Q: The target is gamma-crystallin M2-like protein from Clupeocephala: MGKIIFYEGRNFQGRHWECSSDCMDTFRHFNCCNSIRVSGGHWVAYEKPYYMGYQYILGPGEYPDYHCWMGFNNCIRSCQMFPPVLRQVIA

The starting minibinder is: MERLKVRLKLKDGDMVVNVPRESSEDFEVMVNILARFYKKKNVEKESFINFLKEAINVGKSLIKKGKGSPETKKTLKELEKLLKKLEKEQ

Co-folded model of the target and the binder:
């Protein structure tokens, strides 16, 4: 139900792509990411394809430039939904 | 909106966590992230302990504000036990 929306420009400008499921390579949809909207849920955005590189767990909110998610650069090449994990593994 | 912003150091690259910290559901997300990376071989222990401390602070703050769920206190005890265990191993 929740979605993540990647924008090539800052302040939600330019080409954008809306995603509601896991994506192992975003290259077909956009080349760089300078702002993000998370309408619901929690997402892991990755710097590199196939869930590699720097990782950004982003909750609901608006991120008008990549400094807002504390990104090291404007590269986002994969993403996945952050599902619940079993908490009993902590004990 | 208040948010938790922390960096978790991993062998293959850092992870940034930027999530809301205003509800018991937000606390649950932090616990789920901790569970995902607990005992993972690629997580730098000091940064994990720092994240654990911050999550504990969130849980305590929610209880103080009357925003904790019945599960918040139980989970907080588990996290504090984990913190003591990890600090002994340092």

A: Nothing here has been measured; every structure and every effect on binding is a model's prediction.

Q: What does V19N/L82Q do to the binder?

A: This mutant is expected to be a weaker binder, so the start remains the working design. Binder V19, on strand 2, rests against target H42, and L82, on helix 3, against target I90. Both nonpolar side chains become polar amides, and the complex can no longer be modelled reliably. Either swap could be responsible.

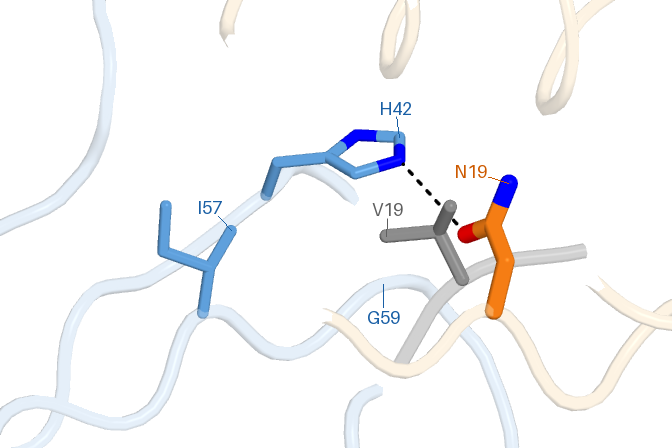
V19N near target H42, I57 and G59, with the old side chain gray, the new one orange and the target blue. Here and below, any dashes link polar atoms that lie close in one sampled model; some don't hold up in repeat predictions, and the text doesn't count them.

Q: How about L10Y/V17Y?

A: Binding is predicted to weaken, with no dependable placement on the target. Loop residue L10 only grazes target Q55, while V17 on strand 2 lies against target I57. A tyrosine ring may be too big for that spot, though the two swaps can't be separated.

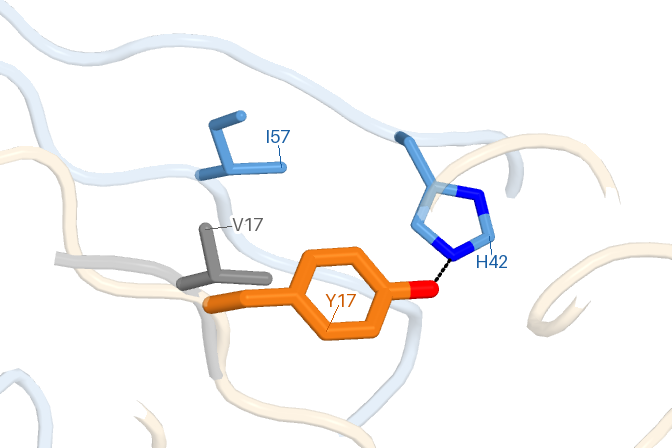
V17Y with target H42 and I57.

Q: And R7M/V29L?

A: Again a weaker binder is expected, and its position is uncertain. R7 on strand 1 brushes target M70 and F72, and V29 on helix 1 meets target H42. Leucine keeps the nonpolar character, so its shape may matter, or else the loss of arginine does.

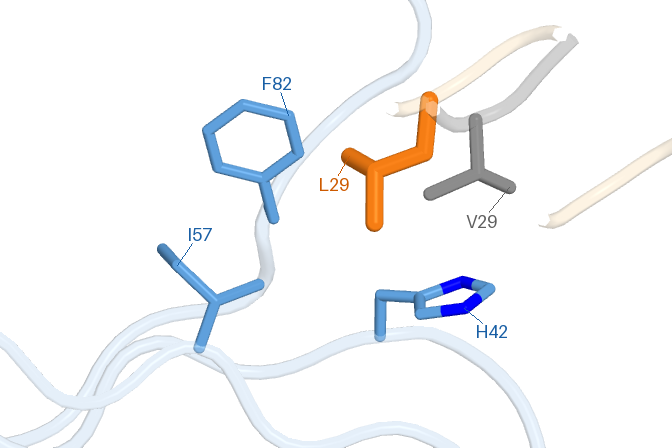
V29L with target H42, I57 and F82.

Q: What happens with N18D/V29S?

A: It is expected to bind more weakly. On strand 2, D18 keeps asparagine's backbone hydrogen bonds to target I57 and G59, but loses the bond to target C68's backbone, plausibly because aspartate has no side-chain donor. The smaller S29 hardly reaches target H42. New contacts, including binder F37 against target I57, apparently don't compensate.

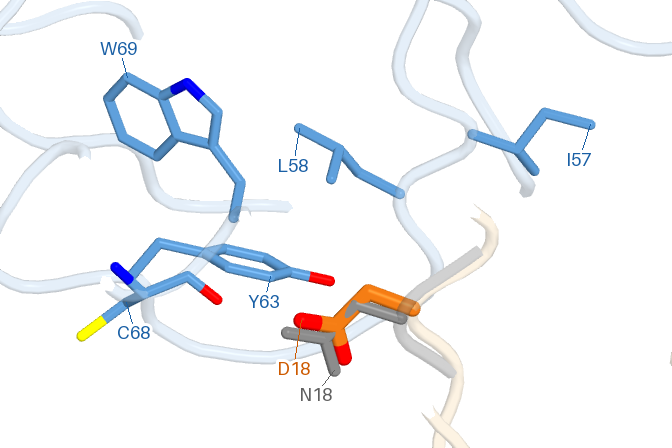
N18D with target I57, L58, Y63, C68 and W69.

Q: What about R3H/P20S?

A: Predicted binding is about the same, and the working design stays. On strand 1, H3 retains arginine's hydrogen bond to target Y63 but not the one to target P60's backbone. S20 gives up proline's fit against target G59 and P60. Gains elsewhere, such as a bond from binder D26 to target H42, may offset the losses.

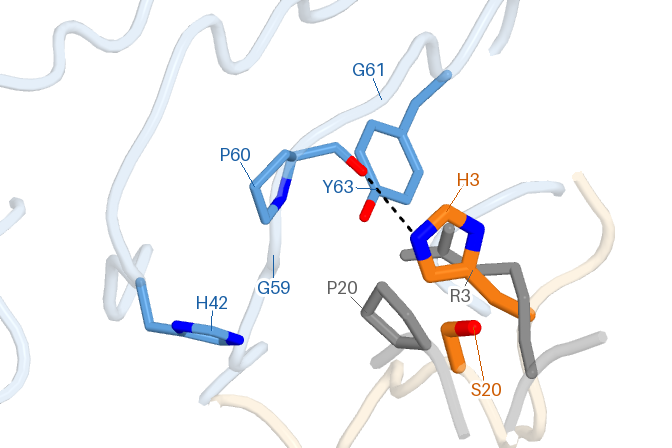
R3H and P20S with target H42, G59, P60, G61 and Y63.

Q: And L82I alone?

A: No real change in binding is expected, and it isn't kept. Isoleucine is as large and greasy as leucine and leans on target I90 just as leucine does.

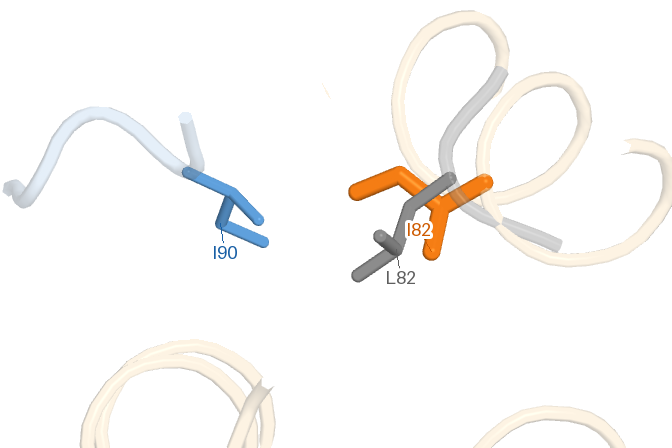
L82I with target I90.

Q: What if it is combined, as D14N/L82I?

A: The prediction is still about level, so neither swap is carried forward. Loop position 14 bonds to target Q55 backbone to backbone, which asparagine does as well as aspartate. Binder I82 again meets target I90.

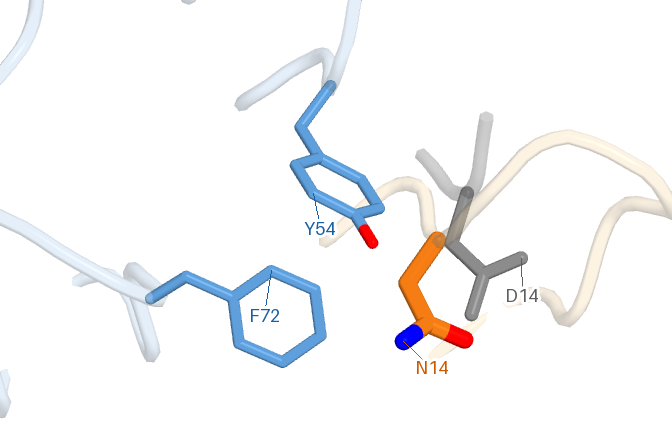
D14N with target Y54 and F72.

Q: How does V6A/E28D fare?

A: It is expected to be a stronger binder and becomes the working design. On strand 1, V6 has no steady target contact, and A6 just grazes target M70. On helix 1, the shorter D28 loses glutamate's salt bridge to target R87 and only skims target P84. Meanwhile binder V29 reaches target F82, and binder N32 bonds to target P83's backbone. The helix may settle better, but neither swap can be credited alone.

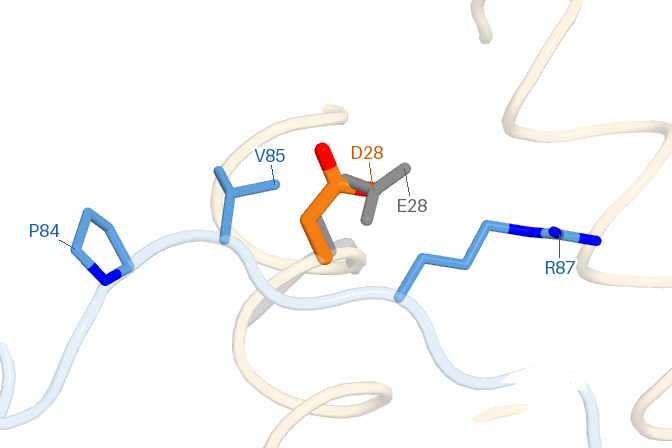
E28D with target P84, V85 and R87.

Q: From there, what does D28T/N32V do?

A: A stronger binder is expected, and both swaps join the working design. T28 has no steady target contact. V32, also on helix 1, trades asparagine's hydrogen bond and its contact with target L86 for a fit against target F82 and P83, nonpolar rings that should suit valine. Binder E25 and D26 also engage target H42, while the contacts with target I90 disappear.

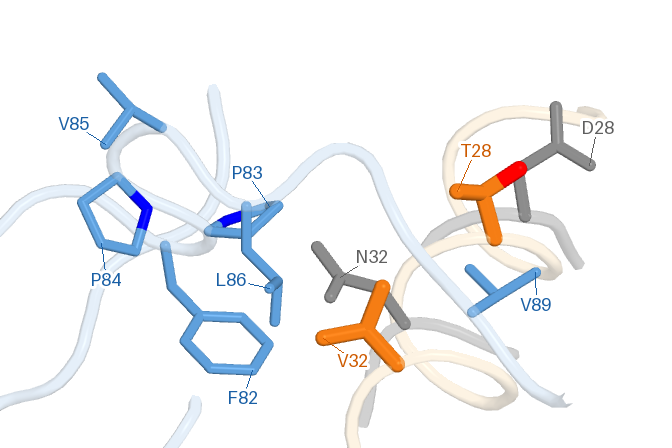
N32V and D28T with target F82, P83, P84, V85, L86 and V89.

Q: What about M1R/I33W?

A: This one is expected to be a much weaker binder, with no trustworthy model of the complex. M1 makes no lasting target contact, whereas I33 on helix 1 nestles against target I57 and F82. Crowding by tryptophan seems the likelier cause, though it isn't isolated.

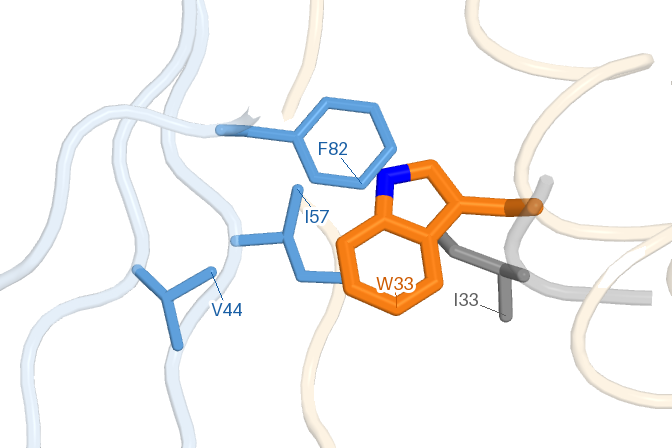
I33W with target V44, I57 and F82.

Q: And L10A/E25I?

A: Weaker binding is predicted. A10 loses leucine's light touch on target Q55, and I25 on helix 1 loses glutamate's contact with target H42. Binder D26's bond to H42 goes too, as does V17's contact with target I57. Binder R36 gains a bond to target Q55, seemingly too little in return.

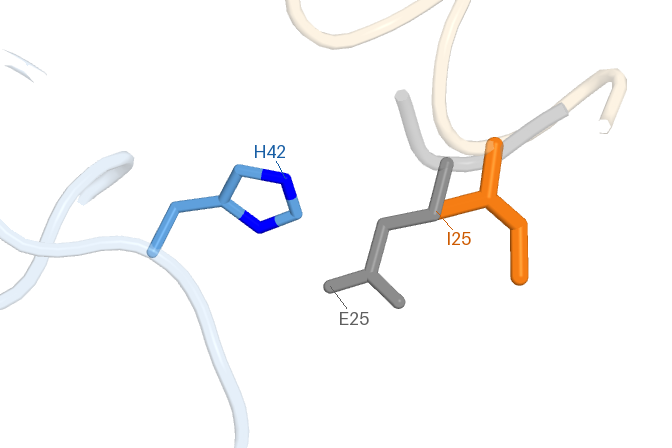
E25I with target H42.

Q: What does V19L do by itself?

A: It is expected to make a far weaker binder. In the working design, V19 fits against target H42, I57 and G59. Leucine, though larger, only skims H42 and G59 and loses I57. Being hydrophobic is evidently not enough: the site seems to suit valine's compact, beta-branched shape, which also favors strands.

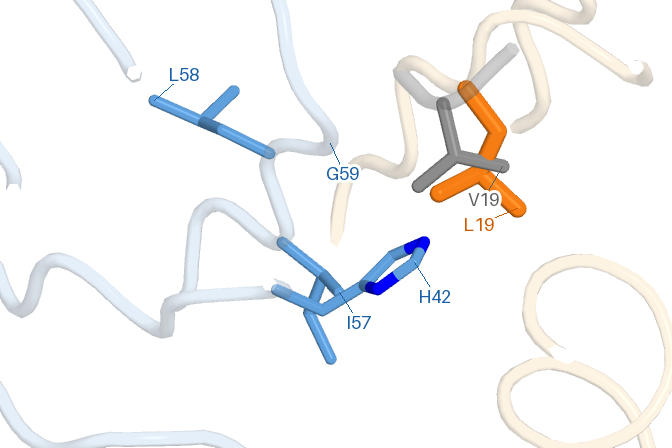
V19L with target H42, I57, L58 and G59.

Q: How about R3K/V16I?

A: Predicted binding drops sharply. K3 loses arginine's hydrogen bonds to target P60 and Y63. On strand 2, I16 keeps valine's backbone pairing with target Q55 and I57 and its contacts with target Y56 and M70, yet binder V19 comes away from target H42 and I57. Lysine may be a poor stand-in, or the extra bulk at 16 may nudge the strand.

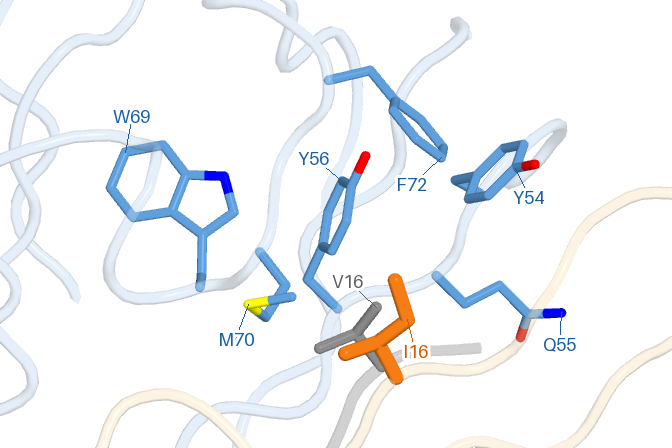
V16I with target Y54, Q55, Y56, W69, M70 and F72.

Q: And V29T/R36F?

A: A much weaker binder is expected, and it can't be placed reliably. Threonine puts a hydroxyl where V29 meets target H42 and F82. Further along helix 1, phenylalanine replaces an arginine that grazes target Q55 and F82. Added polarity at 29 or a rigid ring at 36 could each do harm.

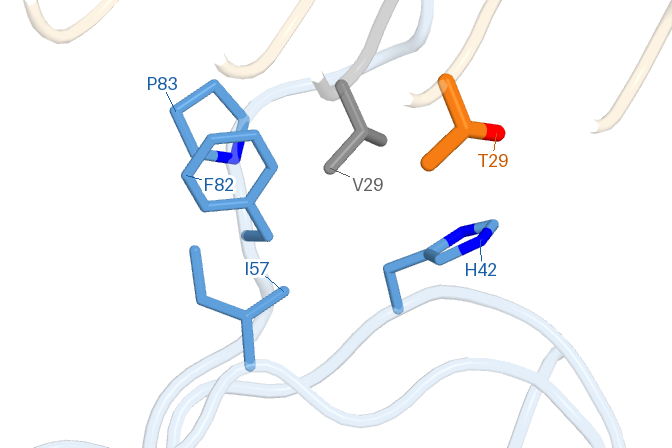
V29T with target H42, I57, F82 and P83.

Q: What about N18E/R36M?

A: It too is expected to bind far more weakly, with no clear binding arrangement. N18 bonds to target I57, G59, Y63 and C68, largely through backbone atoms, and a longer, charged glutamate may fit badly there. Losing R36 could also contribute.

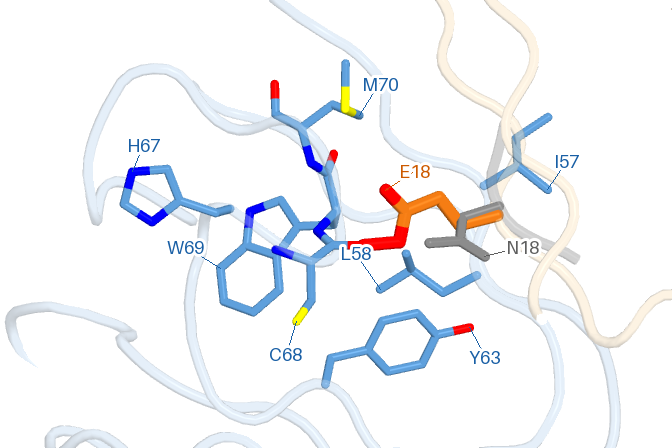
N18E with target I57, L58, Y63, H67, C68, W69 and M70.

Q: How does R7P/L34T fare?

A: The prediction is a far weaker binder of uncertain position. R7 now lies against target F72, and proline removes both that side chain and a backbone NH in strand 1. L34 on helix 1 has no steady target contact, so threonine might act through the binder's own fold.

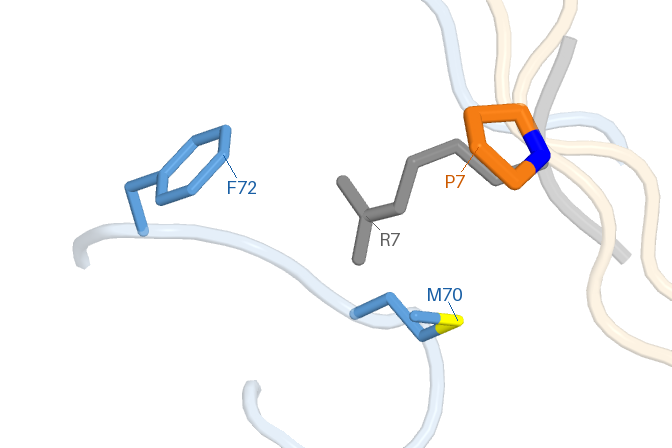
R7P with target M70 and F72.

Q: And N18T alone?

A: It is expected to be a stronger binder and becomes the working design. T18 gives up the bonds to target G59 and C68 but keeps backbone bonds to target I57 and Y63. Its hydroxyl bonds to I57's backbone, and it nestles against target W69 and M70. Threonine probably suits the site by offering a donor, a methyl group and a strand-friendly shape. Binder R3 also shifts, bonding to target E62's backbone and lying against Y63.

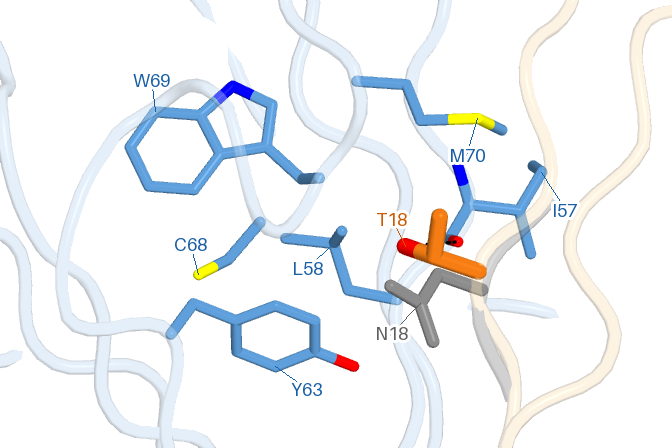
N18T with target I57, L58, Y63, C68, W69 and M70.

Q: What does D26S/V32E do?

A: Much weaker binding is expected. On helix 1, S26 loses aspartate's hydrogen bond to target H42, and E32 keeps target F82 but loses P83. Strand 2 loosens as well: T18 leaves target W69, and V19 leaves target H42 and I57.

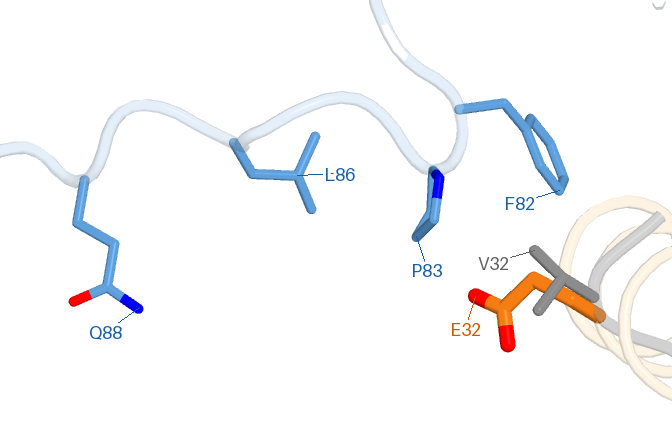
V32E with target F82, P83, L86 and Q88.

Q: And V32E/E54M?

A: This is also expected to be a far weaker binder. E32 hardly reaches target F82, and the same strand 2 contacts vanish. Position 54 on helix 2 has no steady target contact either way. Since both mutants share V32E, a charge on this nonpolar patch is the likely problem.

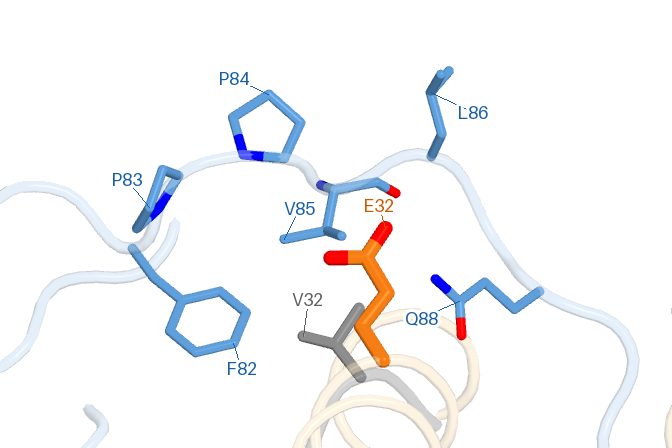
V32E with target F82, P83, P84, V85, L86 and Q88.

Q: Which design comes out best overall?

A: The one carrying V6A/N18T/E28T/N32V is expected to be a far stronger binder than the start, and its interface is modelled with confidence: MERLKARLKLKDGDMVVTVPRESSEDFTVMVVILARFYKKKNVEKESFINFLKEAINVGKSLIKKGKGSPETKKTLKELEKLLKKLEKEQ

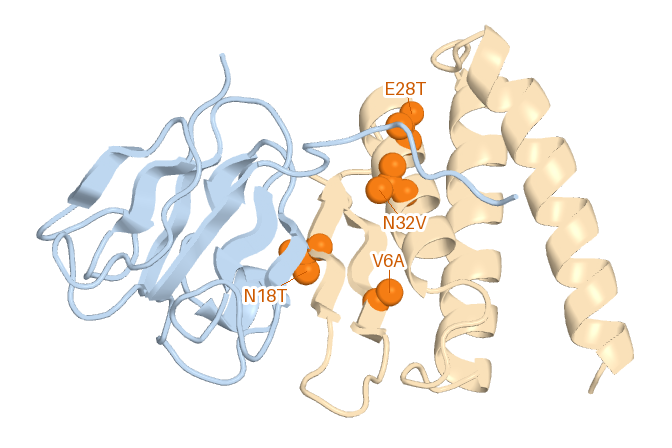
The final complex, target pale blue and binder pale orange, with side chains that differ from the start as orange spheres.

Q: What does this target want from a binder?

A: The predictions favor a strand paired with the target's backbone at Q55 and I57, through binder positions 14, 16 and 18. Compact, beta-branched side chains suit it, most clearly threonine at 18 and valine at 19, alongside V16 and V17.

Paired swaps suggest that helix 1 should cover target H42, I57, F82 and P83 with modest nonpolar residues, V29, V32 and I33, while E25 and D26 meet H42. On strand 1, R3 and R7 lie against target Y63 and F72. The salt bridge to target R87 and the contacts with target I90 appear dispensable.

The predictions disfavor leucine at 19 and glutamate at 32. With less certainty, since other swaps came along, they also disfavor acids at 18, polar residues at 19 or 29, large aromatics at 17 or 33, and proline in strand 1.